Fitting a minibinder to a bacterial RelE/ParE family toxin

The site on this type II toxin-antitoxin system toxin sets hydrophobic side chains among charged ones. A binder has to cover the oily patch while also accommodating arginines on one side and glutamates on the other.

Target sequence: MQIEWGIRAIRDMRRLDARDRERVIAKIEQYAENPTSLARQVIALTDSPYRRLRVGQHRVIFATEHGEPATLVVLRVRHRREAYD

Starting binder, 93 residues: EEEEEEDDDDLSPATRALIRAILKIFRKFVKKLDEAAAKGKDAKFKKAEKKFKSIIKKLRKYAKAIGSEDAEAYVDFLEILFNRYARRLRRQQ

The starting binder lays its third helix across the site. Binder Y74, F77 and L81 cover a patch formed by target W5, I7, I10, M13 and I25. At one end, binder D70 pairs with target R11 and binder A73 rests against target R14. At the other, binder R84, R87 and R88 meet target E22 and E29.

All structures and outcomes here come from computation, and no affinity has been measured. Every edit is to the binder, and each mutant is made from and compared with the template, the best design so far.

Mutant 1. What does L11M/D70H/F77Q do to the starting design?

Result: It scores far below the template and has no reliably predicted pose. Binder F77 lay against target W5, I10, M13 and I25, a surface poorly suited to polar glutamine. Histidine also removes the negative charge that binder D70 offered target R11, which binder L11 only grazed. Either loss could matter, but the edits cannot be separated.

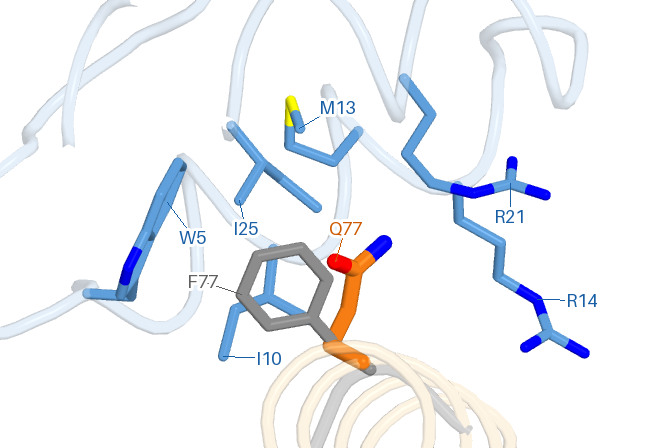
F77Q, laid onto the earlier pose, near target W5, I10, M13, R14, R21 and I25, with the old side chain gray, the new one orange and target residues blue. Throughout, dashed lines are the polar contacts of just the one model drawn; the text follows the consensus of the predictions, so the two can differ.

Mutant 2. How does D70W fare alone?

Result: Computed binding drops sharply, again without a dependable pose. The aspartate touched target I7 and formed a salt bridge with target R11. Tryptophan is bulky and uncharged, so this spot probably needs a small side chain, an acidic one, or both.

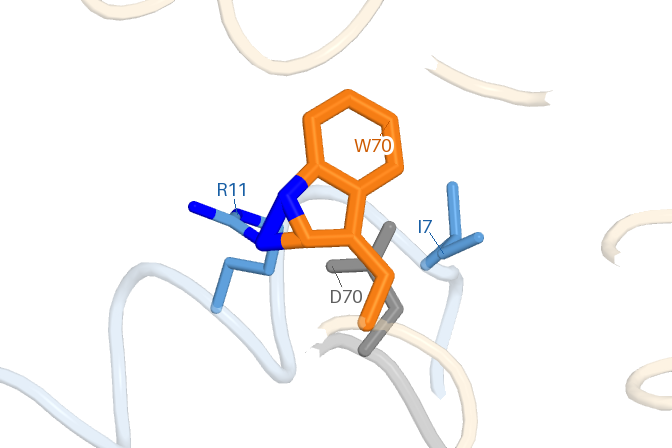
D70W with target I7 and R11.

Mutant 3. What follows from I19H, in the first helix?

Result: The edit is expected to hurt a great deal. Isoleucine only brushed target I7, whereas histidine sits against it, so the contacts do not explain the loss. Perhaps a polar ring disturbs the binder's own hydrophobic packing.

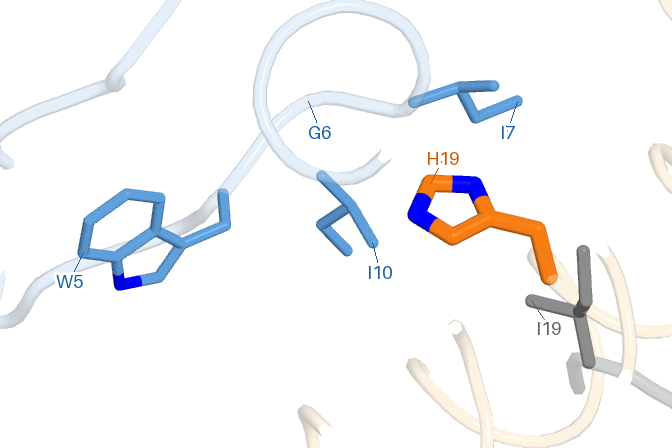
I19H with target W5, G6, I7 and I10.

Mutant 4. Where does D9P/D70E/Y74F rank?

Result: It scores far below the template. Binder E70 keeps its charge but leaves target I7 and R11, and only skims R14. Binder F74 retains target I10 but loses I7, and the faint contacts of binder D9 disappear. The pose shifts, bringing binder F77 against target R21. Even conservative edits may loosen the hold around target I7, though no single one can be blamed.

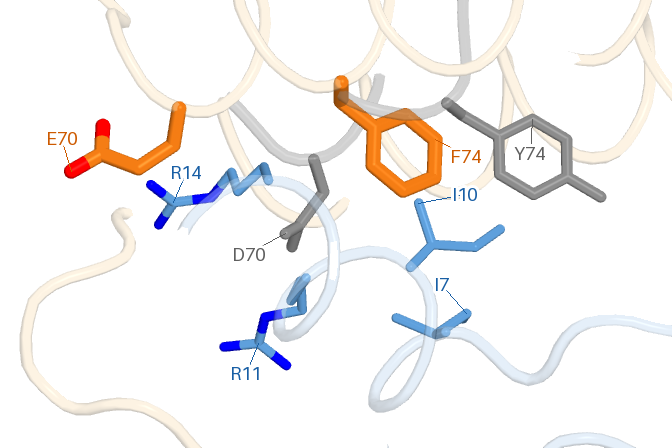
Y74F and D70E with target I7, I10, R11 and R14.

Mutant 5. What happens with E3L/Y62E/Y85R?

Result: Computed binding goes up, and this mutant becomes the template. Binder E3, in the acidic opening loop, had no lasting contact, while leucine settles against target Y50, outside the main site. That hydrophobic pairing is a plausible reason for the gain. Binder positions 62 and 85 make no steady target contact before or after, but indirect contributions remain possible.

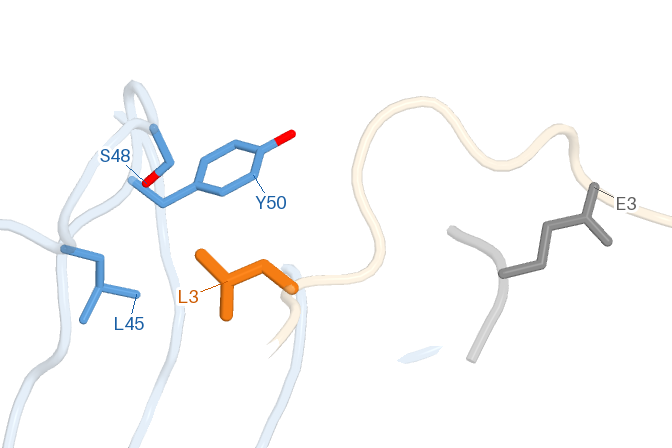
E3L, with the old binder laid onto the new pose, near target L45, S48 and Y50.

Mutant 6. How does L11A/R27K/R84K compare?

Result: The set is expected to hurt badly. Binder R84 bridged to target E22 and E29. Lysine keeps E29 and the packing on target I25, but loses E22. Binder position 27 trades its salt bridge to target E4 for a glancing touch, and binder A11 loses the slight contact with target R11. Arginine's broad charged group may span gaps that lysine cannot, although the edits are not tested separately.

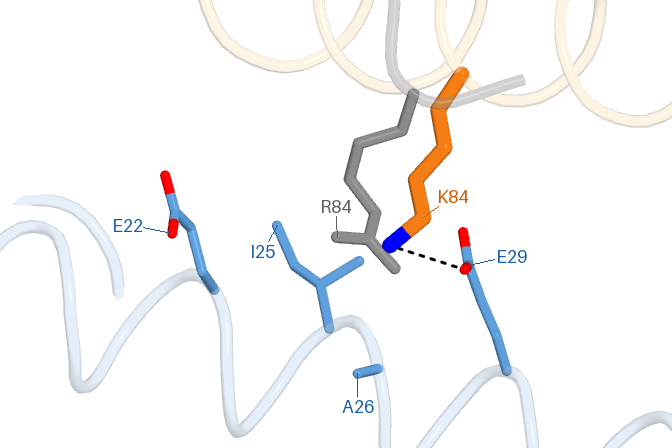
R84K with target E22, I25, A26 and E29.

Mutant 7. What is the effect of I80L?

Result: Computed binding goes down. Isoleucine lightly touched target R21, E22 and I25, while leucine leans more firmly on I25 alone. The contacts give no clear reason for the decline, though the two isomers' different branching may matter.

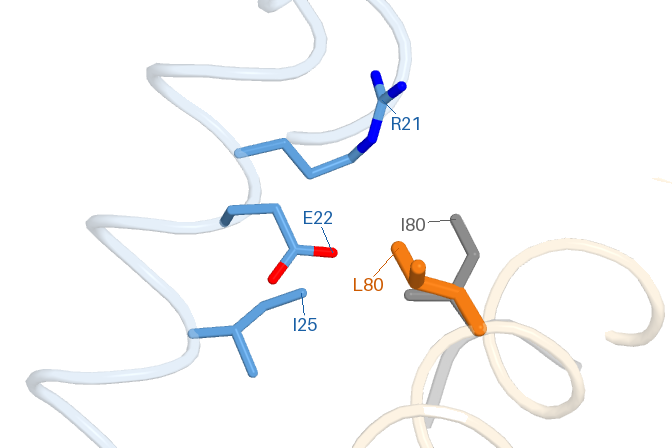
I80L with target R21, E22 and I25.

Mutant 8. What comes of E5D/A73K/D76E?

Result: This mutant scores well below the template, a large loss. Binder A73 fitted against target R14, and lysine now puts a positive charge beside that arginine. Binder E76 preserves the aspartate's salt bridge to R14, while E5D gives up only a faint touch on target Y50. Repulsion is the likeliest cause, though it is not isolated.

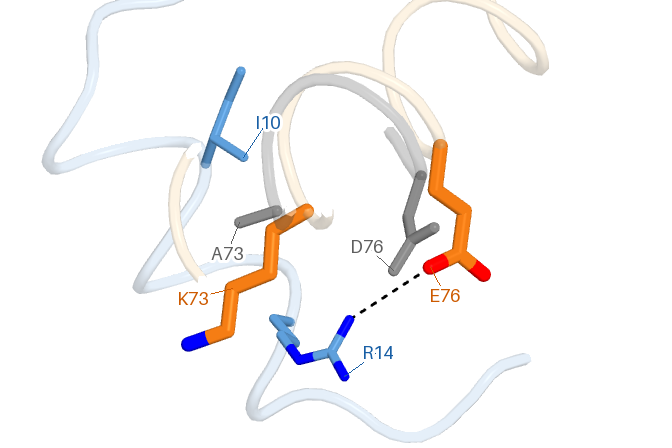
A73K and D76E with target I10 and R14.

Mutant 9. How does R27K/Y74P/R84K turn out?

Result: Computed binding falls steeply, and no pose can be assigned with confidence. In the template, binder Y74 covers target I7 and I10 and hydrogen-bonds to the backbone of target W5 and I7. Proline lacks both the aromatic ring and the hydroxyl, and tends to break helices. Mutant 6 kept a pose with the same lysines, which points to proline for the lost pose, but not necessarily for the whole decline.

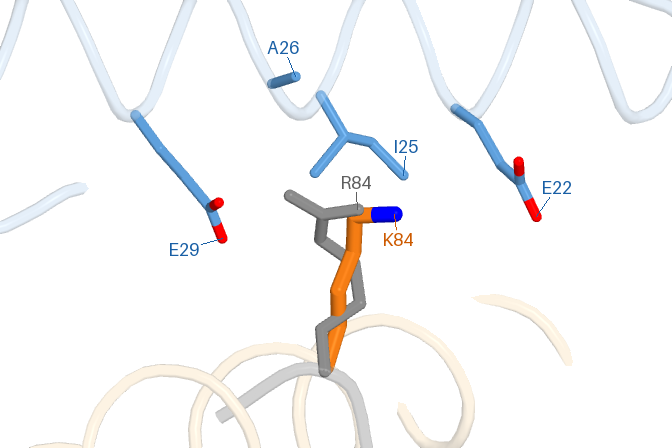
R84K with target E22, I25, A26 and E29.

Mutant 10. What does I19H/L81V/R88V do?

Result: It scores far below the template. Binder L81 rested on target I25, but the shorter valine only grazes W5, I25 and E29. R88V removes a salt bridge to target E29. Binder H19 and L11 now meet target I7 as binder D70 leaves it, and binder F77 gains target R21. Since I19H was very costly alone, the valines' share is unclear.

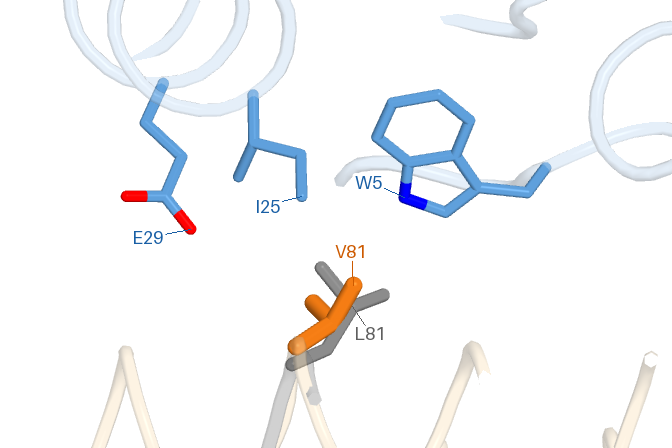
L81V with target W5, I25 and E29.

Mutant 11. What about R84H?

Result: The edit is expected to hurt. Histidine lies against target I25 and A26 and hydrogen-bonds to E29, but the arginine's salt bridges to E22 and E29 are gone. In a shifted pose, binder R87 pairs with target E22 and binder L81 reaches target W5. These gains apparently fail to replace a long, charged side chain between the glutamates.

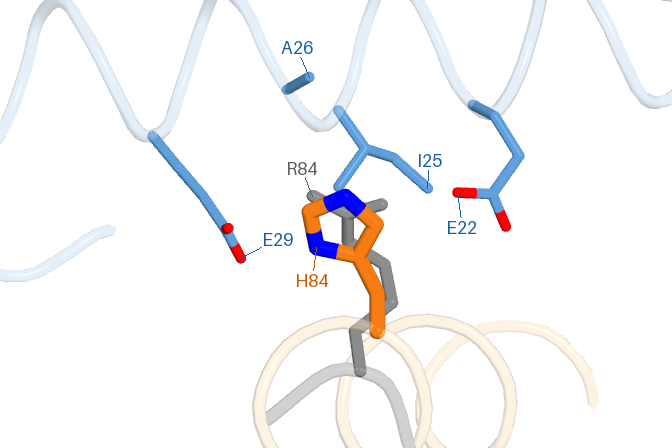
R84H with target E22, I25, A26 and E29.

Mutant 12. How does L81F compare with the template?

Result: Computed binding goes down by a wide margin. Leucine packed against target I25, and phenylalanine extends that to I3, W5 and E29. The pose also moves, placing binder E6 on target R8 and binder I19 on target I7. The larger ring may push the helix out of its preferred seat, so broader contact need not mean a better fit.

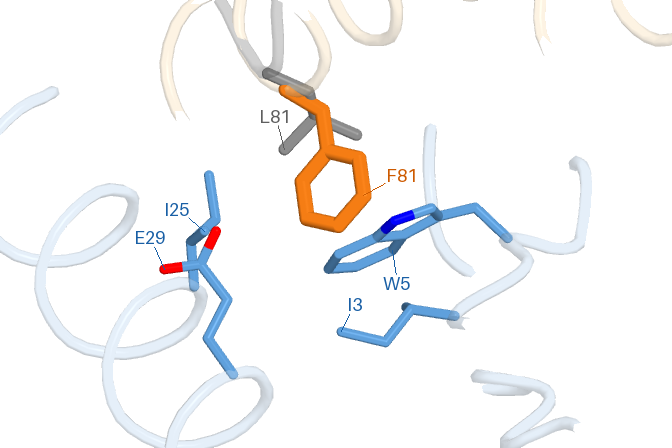
L81F with target I3, W5, I25 and E29.

Mutant 13. What does E2S change?

Result: It scores about level with the template, which is kept. Neither glutamate nor serine makes a lasting target contact from this loop position, consistent with its charge mattering little.

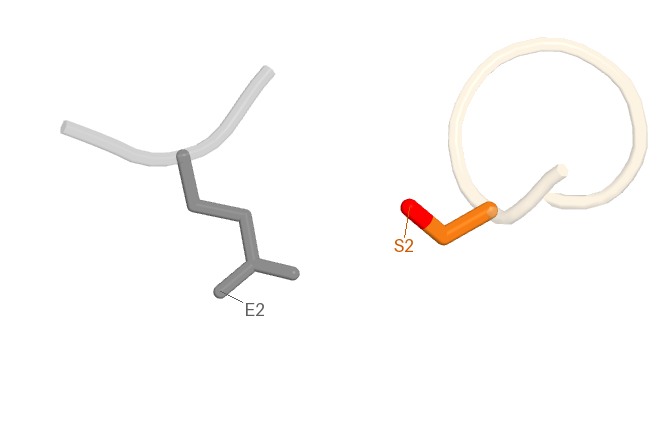
E2S, with the old binder laid onto the new pose and no target residue close enough to draw.

Mutant 14. Where does E4W/L11Y/D70E land?

Result: These edits are expected to hurt severely. Binder W4 loses the glutamate's light touch on target R8, while binder Y11 now lies against target R11. As in mutant 4, binder E70 abandons target I7 and R11 and barely reaches R14. The pose shifts, with new packing on target W5, I7 and R21, but binder R84 loses target E22. The recurring pattern suggests that glutamate is too long for position 70, though it is never tried alone.

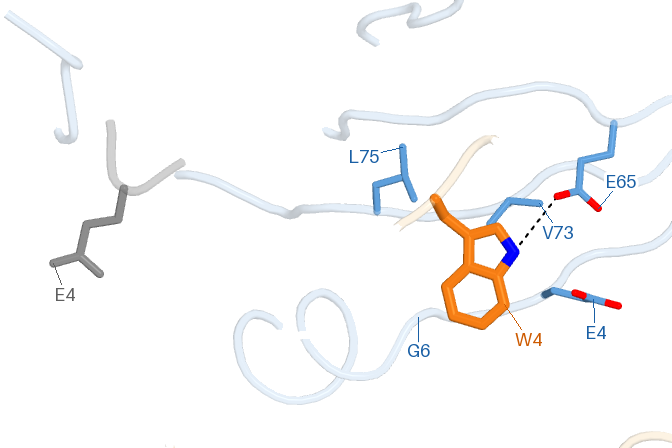
E4W, with the old binder laid onto the new pose, near target E4, G6, E65, V73 and L75.

Mutant 15. What is the outcome of L78H?

Result: It scores above the template and takes its place. Leucine had no steady target contact, and histidine only brushes target I10. Meanwhile, binder Y74 loses its hydrogen bond to the backbone of target W5. The contacts do not account for the gain, which may reflect a subtle change in how the helix sits.

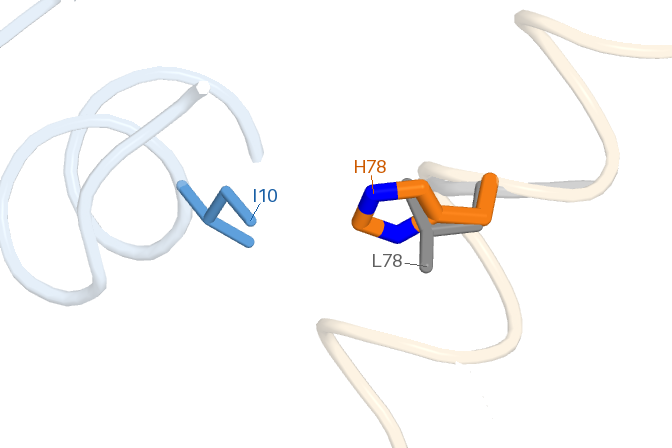
L78H with target I10.

Mutant 16. How does L23R/E69D/L81V fare?

Result: Computed binding goes down. Binder R23 gains a salt bridge to target E4 and binder D69 a faint contact with target R14, where neither position had a steady partner. Binder Y74 switches its backbone hydrogen bond from target I7 to W5. Binder V81 again loosens the packing on target I25, which may outweigh the new ion pair, though valine's effect is not isolated.

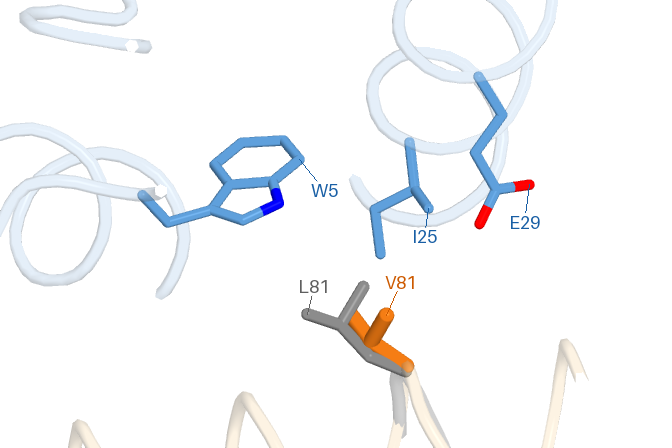
L81V with target W5, I25 and E29.

The best design overall is mutant 15, carrying E3L/Y62E/L78H/Y85R. It scores far above the start, and its interface is predicted with confidence.

Final binder: EELEEEDDDDLSPATRALIRAILKIFRKFVKKLDEAAAKGKDAKFKKAEKKFKSIIKKLRKEAKAIGSEDAEAYVDFHEILFNRRARRLRRQQ

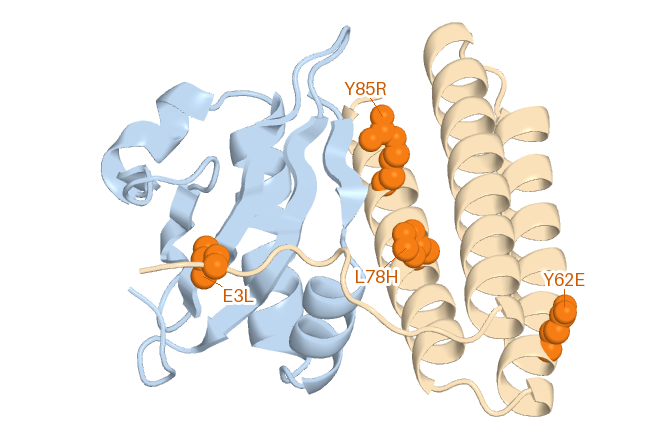
The final complex, with the target pale blue, the binder pale orange and side chains that differ from the start as orange spheres.

For this target, the predictions favor a helix with a closely fitted hydrophobic center. Binder F77 covers target W5, I10, M13 and I25, while Y74 supplies a ring for target I7 and I10 and a hydrogen bond to the backbone of I7. Near target I25, leucine is preferred at binder position 81 and isoleucine at 80.

Around that center, the predictions favor complementary charges with the proper reach. On the binder, this means short acids at 70, 76 and 8 for target R11, R14 and R8, and a small neutral residue at 73. Arginines at 84 and 88 serve the E22/E29 side of the target, and another at 27 serves target E4. Several of these preferences rest on combined edits or modelled contacts alone.

The same predictions argue against bulk at binder positions 70 and 81, histidine at 19 or 84 and, less directly, a polar residue at 77, proline at 74 or a positive charge beside target R14. Both computed gains leave the central residues in place: one includes a leucine that reaches target Y50, and the other puts histidine at 78, at the edge of the patch.